How does an antibody grip a surface crowded with charges? The target here, a DUF3107 domain-containing protein from an Actinomycetes bacterium, offers a helix that mixes aspartates, a lysine and small alanines, flanked by a strand and an acidic loop. Covering charged groups strips away their water, a cost that a binder must repay. All structures and binding effects described here are computed, and none has been measured.

Target sequence: MAEDNDRIRMELAFDGGQIISALVNAAAADDLEKALSGSPDGVFTLDADDGSFVIPLRRVVYVKRFSREMQIGFAGSLS

Starting antibody Fv: VH: EVQLQQSGPELVKPGASVKMSCKASGYISSIPYNHWVKQKPGQGLEWIGYINTQNGEAKYNEKFKGKATLTSDKSSSTAYMELSSLTSEDSAVYYCARSSTMHYWGQGTLVTVSA VL: DIVMTQSPATLSVTPGDRVSLSCRASQSIEDELHWYRQKSHESPRLLIKYASSRASGIPSRFSGSGSGSDFTLSINSVEPEDVGVYYCQNSYEDPQTFGSGTKLEIK

Predicted structure:
Amino acid sequence: MAEDNDRIRMELAFDGGQIISALVNAAAADDLEKALSGSPDGVFTLDADDGSFVIPLRRVVYVKRFSREMQIGFAGSLS
Amino acid sequence: EVQLQQSGPELVKPGASVKMSCKASGYISSIPYNHWVKQKPGQGLEWIGYINTQNGEAKYNEKFKGKATLTSDKSSSTAYMELSSLTSEDSAVYYCARSSTMHYWGQGTLVTVSA
Amino acid sequence: DIVMTQSPATLSVTPGDRVSLSCRASQSIEDELHWYRQKSHESPRLLIKYASSRASGIPSRFSGSGSGSDFTLSINSVEPEDVGVYYCQNSYEDPQTFGSGTKLEIK
């Protein structure tokens, strides 16, 4: 229960066209967005269920946080 | 599960300094913002500042500049706050809270400043 | 500094009541408003983040609404364990500020 409510899907796009998608702790997603809103120099470590990413902040073009509604059930059927 | 364990209560004299700790466990590398919040007995919450535990950058409420010093030790997953030149106005419970939305809270450290 | 004004200061209710707690910011803070509950002798607990997003583990009877400068926390059927002090908090700019709190108590 707590793990399901604590996890959200994020998409991160990078300036070379690479895009990653990961399930991350919701608090970590909040902190990534805060780090991006400041002076985005340096790196951010993002722990996902399938591994850890060290992200150069200045290379991020956008992040997308998927809503909990879209993740309910079998892969979030809405878009 | 992320948990924050704060150091025990402090009874100190005016003019002294105290350094308290906030040790984190669980997956904390992706939630680097560690906040500190003051609560005097029977009163509300007052934001002291935060430290980014990945890069050491600290931001302070101007009211607490010169009073509070925030540091962290990545290897031990511990954030610290030192309060200097203590007066009776510093007697309070001090909380650490982790994440930019303060999702995880320590149990608080009681500081009592008594002559 | 952004001033967060909460009302009412105290709210006495019967279990099952629907209640609304108000938080007003002295300037627009967009959706950078978070709600916490603090029970007696406990640490604060995050209830709602970014005005309307319920934190994990928080019962669905809690909901948040509003944006800009006027925000509401709603509890659609108060339970006895909801007793405590509720704080709103600005994260839009530093210093991050809390309201003075609304005390919820059972008659």

Residues are numbered sequentially along each chain, not by an antibody scheme. At the start, the first and third heavy-chain binding loops meet the target helix at Asp30, Asp31 and Lys34. The first also reaches the strand at Thr45 to Asp47, while the light chain touches target Asp30 and Asp6. Each trial is compared with the working design, the best one so far.

Trial 1 makes the heavy-chain replacements Y33R + Y104R. Tyr33 lies against target Asp31 and Lys34 and hydrogen-bonds to Asp31 through its backbone, while Tyr104 bonds to target Asn25. The variant is far less likely to bind, by the model, and has no reliable placement. Adding positive charge near an acidic surface apparently does not make up for losing these rings.

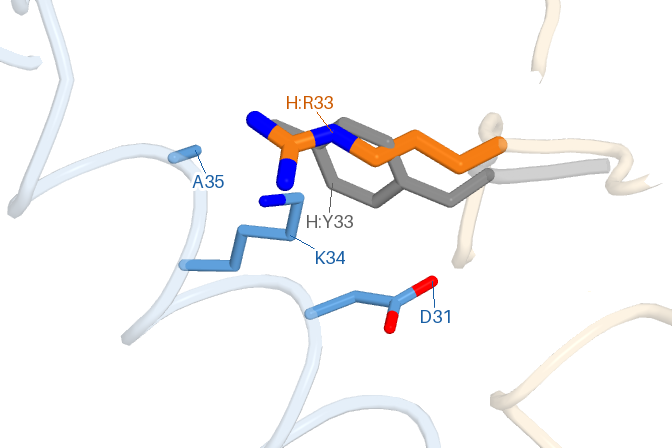
Heavy-chain Y33R is overlaid on the earlier pose, with the old side chain gray, the new one orange, and target Asp31, Lys34 and Ala35 blue. Only one of the repeated predictions is pictured each time, with dashes for its possible hydrogen bonds; the text goes by what most predictions agree on, which may be fewer bonds.

Trial 2 combines heavy-chain S29N + Y33I with light-chain S56D. Ser29 hydrogen-bonds to target Asp47, Tyr33 covers the helix, and Ser56 bonds to target Asp6. The modelled interaction gets much weaker, leaving no trustworthy complex to inspect. An aspartate facing target Asp6 could be repelled, though either heavy-chain replacement may also contribute.

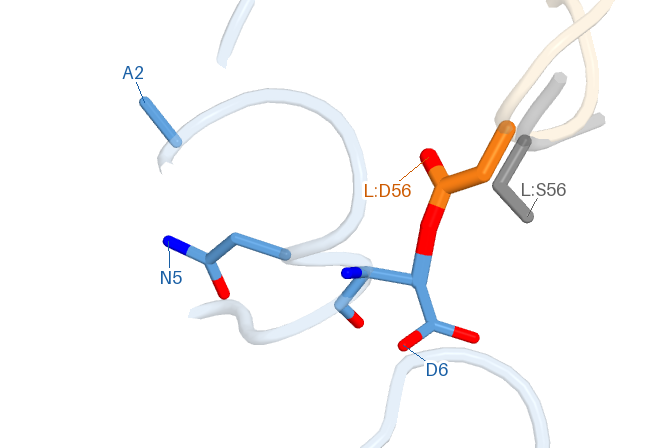
Light-chain S56D is shown with target Ala2, Asn5 and Asp6.

Trial 3 introduces heavy-chain S30N + I31F. Ser30 hydrogen-bonds to the target backbone at Thr45 and Asp47, and Ile31 rests on target Ala27, Ala28 and Asp31. By the model, binding becomes far less likely. No clear arrangement emerges, but both new side chains are larger and may crowd a close approach.

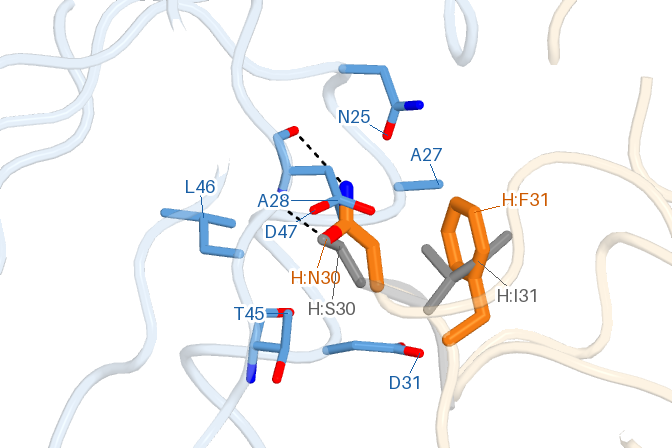
Heavy-chain S30N + I31F appears with target Ala27, Ala28, Asp31 and Thr45 to Asp47.

Trial 4 tests heavy-chain Y27L + Y33F + S100G. Tyr27 grazes target Asp47, Tyr33 lies on the helix, and Ser100 hydrogen-bonds to target Asp31 and the backbone of Asp30. The modelled interaction weakens greatly, and the antibody's position becomes uncertain. Glycine may loosen the third loop, but its effect cannot be separated from the others.

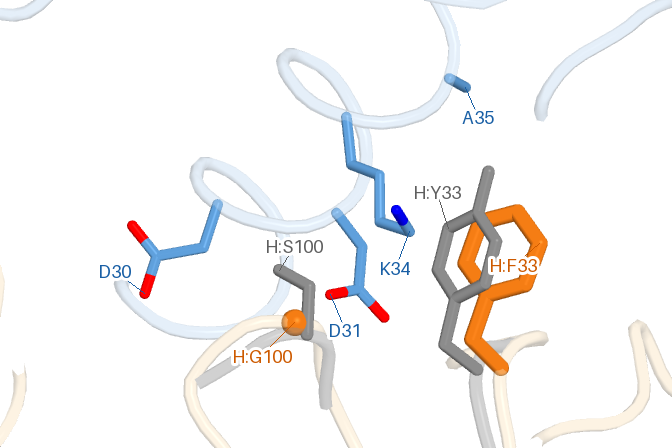
Heavy-chain Y33F + S100G is overlaid on the earlier pose beside target Asp30, Asp31, Lys34 and Ala35.

Trial 5 joins heavy-chain S100K + H103R to light-chain K49L. Ser100 bonds to the helix, His103 brushes target Asp6 and Ala27, and the framework residue Lys49 forms a salt bridge with target Asp30. This variant is much less likely to bind, by the model, and lacks a convincing fit. Crowding at heavy-chain position 100 and removal of the salt bridge are both plausible causes.

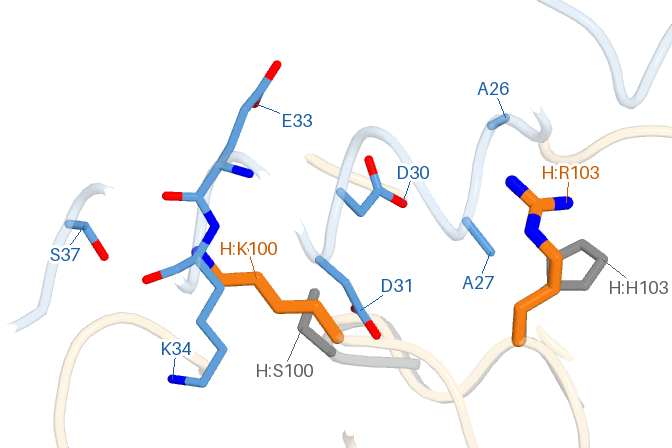
Heavy-chain S100K + H103R is overlaid on the earlier pose near target Ala27, Asp30, Asp31 and Lys34.

Trial 6 makes heavy-chain S29Q + S100N, putting amides in place of serines that hydrogen-bond to target Asp47 and Asp31, respectively. The modelled interaction gets far weaker, with no dependable geometry. Amides can also donate hydrogen bonds, but their longer reach may misplace the donor.

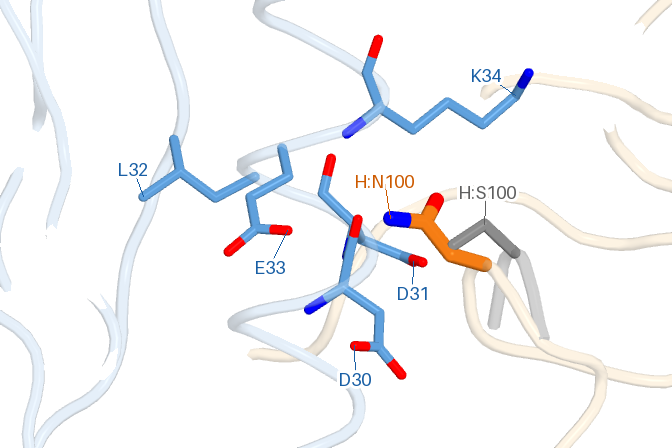
Heavy-chain S100N is overlaid on the earlier pose against target Asp30 to Lys34.

Trial 7 brings in heavy-chain P32Y + T101K. Pro32 sits against target Asp31 and Phe44, and Thr101 hydrogen-bonds to target Asp30. Binding is far less likely, by the model, which cannot place the antibody with confidence. One or both positions may lack room for so large a residue.

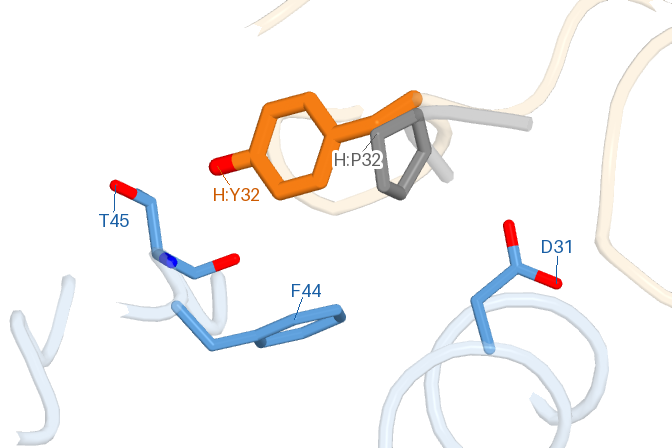
Heavy-chain P32Y is overlaid on the earlier pose with target Asp31, Phe44 and Thr45.

Trial 8, still built on the starting design, makes heavy-chain P32A + H103R. Pro32 touches target Asp31 and Phe44, whereas His103 only just reaches Asp6 and Ala27. The modelled interaction gets stronger, and this becomes the working design. Ala32 hydrogen-bonds to target Asp31 through its backbone, probably using the amide hydrogen that proline lacks. Arg103 forms a salt bridge with target Asp6 and leans on Ala27. Heavy-chain Gln54 also settles against target Thr45, and heavy-chain Ser99 bonds to the Ala27 backbone. Either replacement could account for the gain.

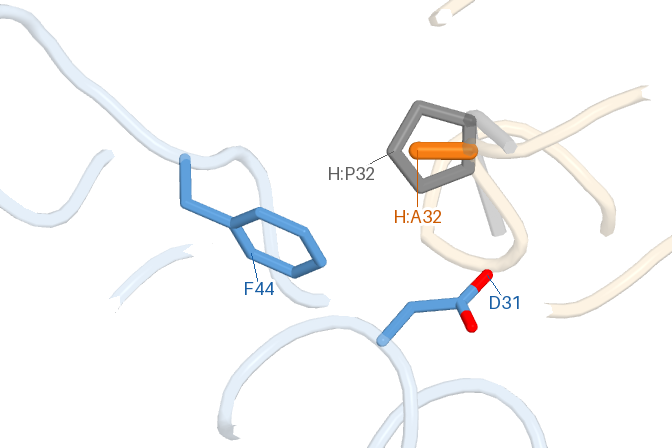
Heavy-chain P32A is shown beside target Asp31 and Phe44.

Trial 9 pairs heavy-chain S100A with light-chain D31S. Ser100 bonds to target Asp31 through both side chain and backbone, while the light-chain aspartate has no lasting target contact. The variant is more likely to bind, by the model, and both replacements are kept. Ala100 retains the backbone bond and nestles against target Asp31 and Lys34, suggesting that small size matters more here than a hydroxyl. The new light-chain serine stays clear of the target, so contacts cannot explain any share it has.

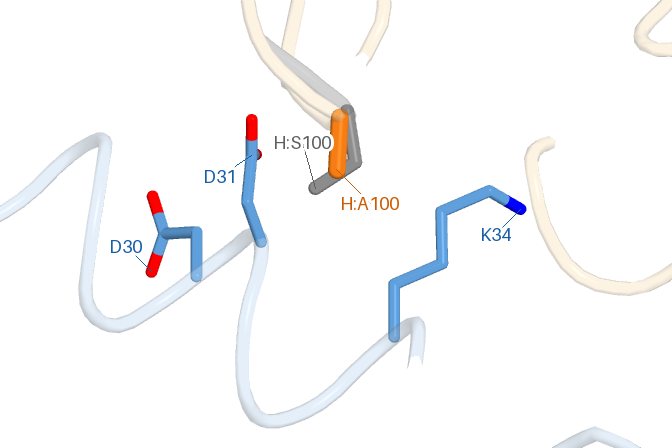
Heavy-chain S100A appears with target Asp30, Asp31 and Lys34.

Trial 10 restores two original residues with heavy-chain A32P + R103H. Ala32 supplies a backbone bond to target Asp31, and Arg103 pairs with target Asp6. The modelled interaction gets weaker. Proline again touches target Asp31 and Phe44 without that bond, histidine makes no steady contact, and the gains at heavy-chain Gln54 and Ser99 vanish. This supports the reading of trial 8 but still does not separate the two positions.

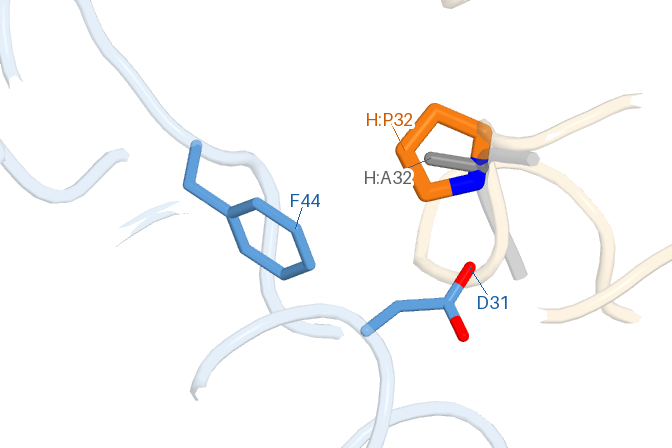
Heavy-chain A32P is drawn next to target Asp31 and Phe44.

Trial 11 combines heavy-chain Y33F with light-chain K49D. Tyr33 covers target Asp31 and Lys34, and Lys49 pairs with target Asp30. By the model, the variant is less likely to bind. Phe33 keeps the tyrosine's contacts and also touches target Ala35, but Asp49 sets a negative charge beside target Asp30, and heavy-chain Ser99 and Thr101 lose their hydrogen bonds to the helix. The charge reversal seems the likelier cause.

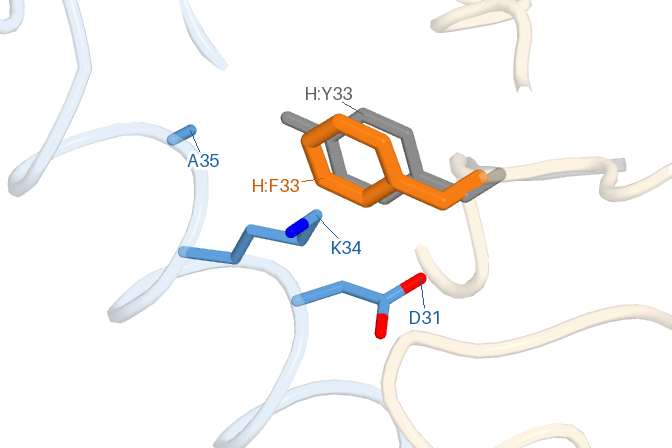
Heavy-chain Y33F is shown with target Asp31, Lys34 and Ala35.

Trial 12 makes heavy-chain Q54V + Y104L and light-chain K49H. Gln54 lies along target Phe44 and Thr45 and bonds to the latter's backbone, Tyr104 bonds to target Asn25, and Lys49 pairs with target Asp30. The modelled interaction gets much weaker, and no reliable complex results. Valine and leucine side chains cannot hydrogen-bond and histidine is mostly uncharged, so several polar links may fail together.

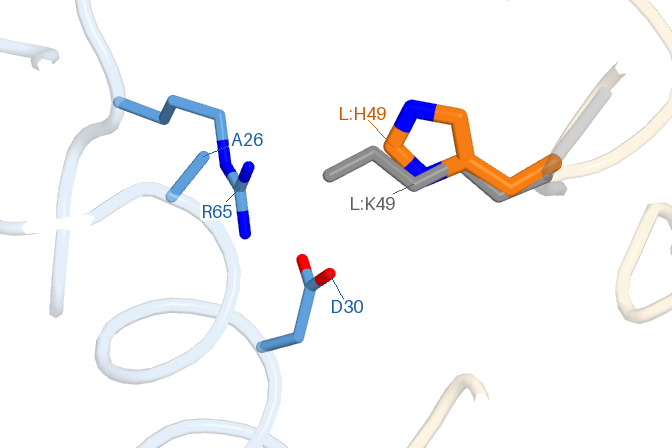
Light-chain K49H is overlaid on the earlier pose near target Ala26, Asp30 and Arg65.

Trial 13 tests heavy-chain S30T + Q54N + S99G. Ser30 and Gln54 hydrogen-bond to the target strand, and Ser99 to target Asp31 and the Ala27 backbone. Binding becomes far less likely, by the model. Thr30 touches the strand without bonding to it, the shorter Asn54 loses steady contact, and Gly99 merely skims target Asp31. Even conservative replacements seem costly when hydrogen bonds depend on exact reach and angle.

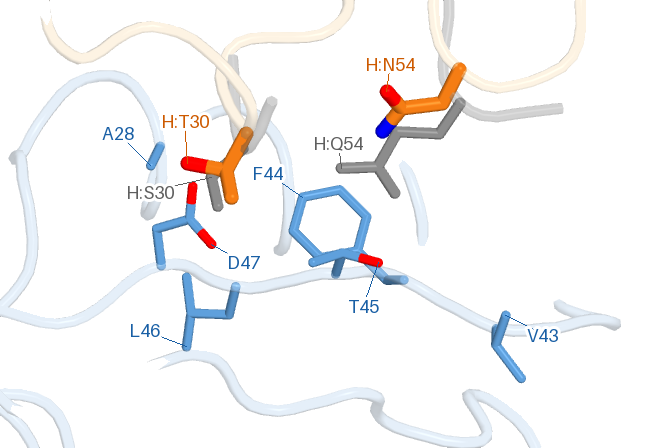
Heavy-chain S30T + Q54N appears with target Ala28 and Val43 to Asp47.

Trial 14 pairs heavy-chain S99F with light-chain S56H. Ser99 bonds to the helix, while Ser56 at this stage bonds to target Glu3 and Asp6 and touches Asn5. The modelled interaction weakens sharply, and the docking is uncertain. Rings probably fit poorly where one or both of these small hydroxyls sit.

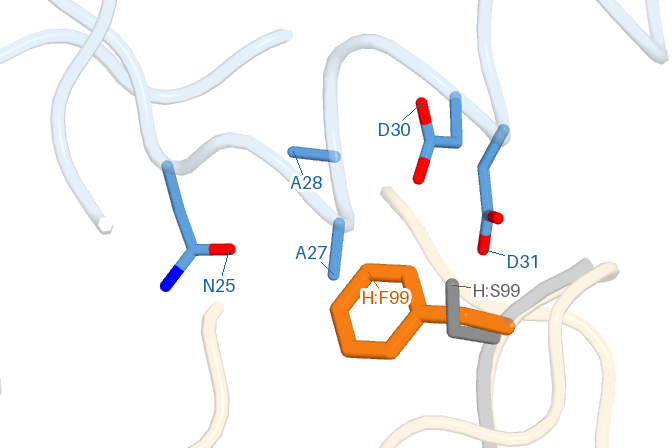
Heavy-chain S99F is overlaid on the earlier pose beside target Ala27, Ala28, Asp30 and Asp31.

Trial 15 makes heavy-chain S30T + R103H. Ser30 bonds to the strand backbone and the side chain of target Asp47, and Arg103 meets target Asp6 and Ala27. The variant is less likely to bind, by the model. The antibody shifts, with Thr30 bonding to Asp47 but no longer to the backbone, and His103 hardly reaching Asp6. Heavy-chain Ser29 also loses its bond to Asp47. Weaker anchoring at both strand and loop may permit the movement.

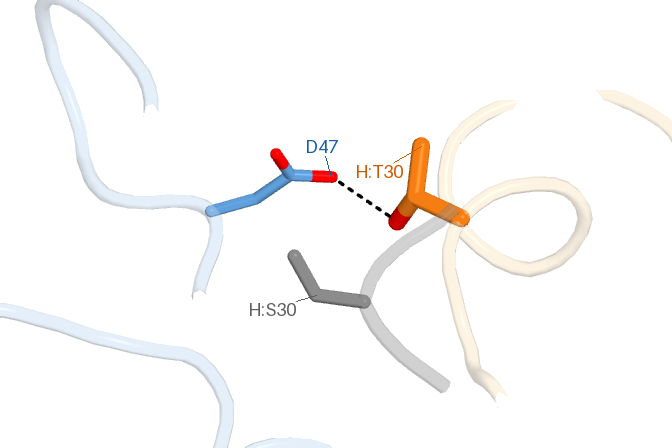
Heavy-chain S30T is shown by target Asp47, with the old binder overlaid on the new pose.

Trial 16 adds heavy-chain Y27L + S29R and light-chain Q96E to the working design from trial 9. Tyr27 has no steady target contact, Ser29 hydrogen-bonds to target Asp47, and Gln96 lightly touches target Lys34. The modelled interaction gets stronger, and all three replacements are carried forward. Arg29 forms a salt bridge with Asp47 and lies against target Thr45, while Glu96 forms one with Lys34. Leu27 stays off the target, and heavy-chain Ser30 loses some packing on the strand. The new charge pairs probably explain the gain, though neither is tested alone.

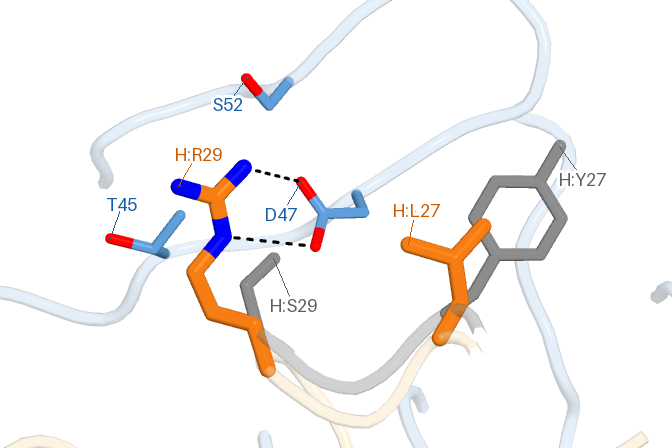
Heavy-chain Y27L + S29R appears with target Thr45, Asp47 and Ser52.

Trial 17 introduces heavy-chain I31V + R103G. Ile31 covers target Ala27 and Ala28, and Arg103 now rests on Ala27 without its earlier salt bridge. By the model, binding is less likely. Val31 scarcely reaches the helix, Gly103 has no steady contact, and the antibody shifts, parting heavy-chain Arg29 from target Asp47. Packing over the alanines may therefore help to align the strand contacts.

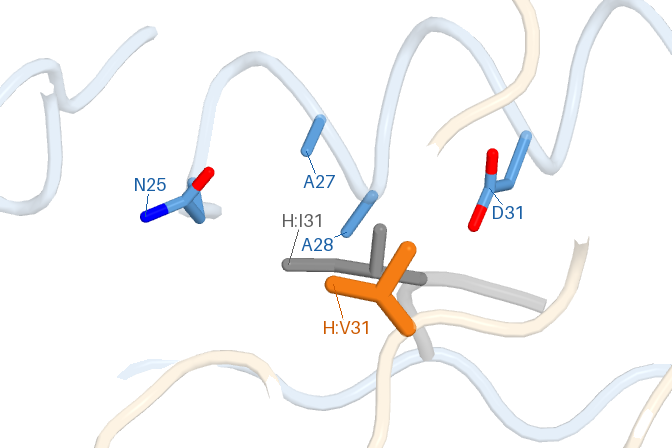
Heavy-chain I31V is drawn with target Asn25, Ala27, Ala28 and Asp31.

Trial 18 combines heavy-chain Q54E with light-chain S56I. Gln54 lies on target Phe44 and Thr45, bonding to the Thr45 backbone, and Ser56 bonds to target Asp6. The modelled interaction gets far weaker. Glu54 bonds to the Thr45 side chain but loses the backbone bond and the packing, while Ile56 touches target Asp4 and Asp6 without bonding. Each replacement removes a hydrogen-bond donor, a likely reason for the loss.

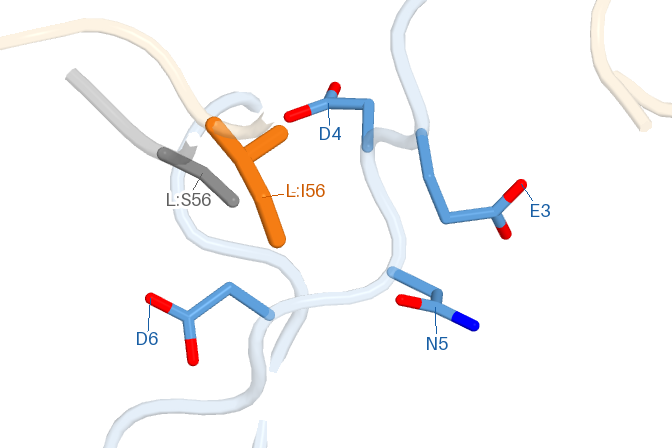
Light-chain S56I is shown beside target Glu3 to Asp6.

The best design overall is that of trial 16, which is far more likely to bind than the start, by the model, and has a confidently predicted interface. It carries heavy-chain Y27L + S29R + P32A + S100A + H103R and light-chain D31S + Q96E.

Final design: VH: EVQLQQSGPELVKPGASVKMSCKASGLIRSIAYNHWVKQKPGQGLEWIGYINTQNGEAKYNEKFKGKATLTSDKSSSTAYMELSSLTSEDSAVYYCARSATMRYWGQGTLVTVSA VL: DIVMTQSPATLSVTPGDRVSLSCRASQSIESELHWYRQKSHESPRLLIKYASSRASGIPSRFSGSGSGSDFTLSINSVEPEDVGVYYCQNSYEDPETFGSGTKLEIK

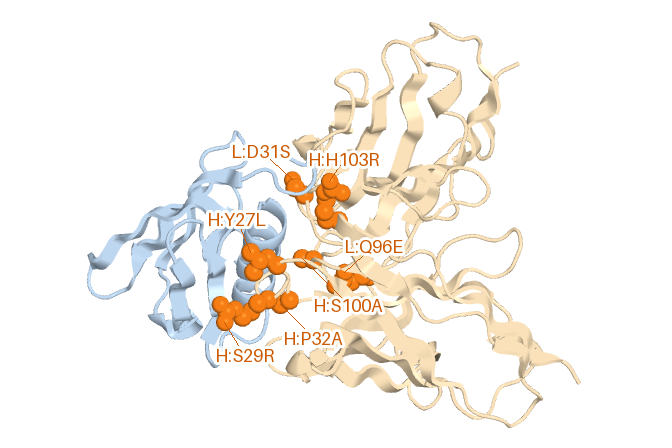
The whole final complex shows the target in pale blue, the binder in pale orange, and side chains that differ from the start as orange spheres.

For this target, the predictions favor charges matched to particular partners: heavy-chain Arg29 with target Asp47, light-chain Lys49 with target Asp30, and light-chain Glu96 with target Lys34. Around target Asp31 they favor backbone hydrogen bonds from heavy-chain positions 32, 33 and 100, with alanine at 32 and 100 and an aromatic ring at 33. They also favor donors of suitable length, namely heavy-chain Ser30 and Gln54 on the strand, heavy-chain Ser99 and Thr101 on the helix, and light-chain Ser56 on the acidic loop. Heavy-chain Ile31 and Arg103 provide the bulk that covers target Ala27.

The predictions disfavor larger residues at heavy-chain positions 30, 32 and 99 to 101, glycine in the third heavy-chain loop, acids facing the target's aspartates, and the removal of donors. Because every trial changes several residues, these preferences for single positions remain inferences.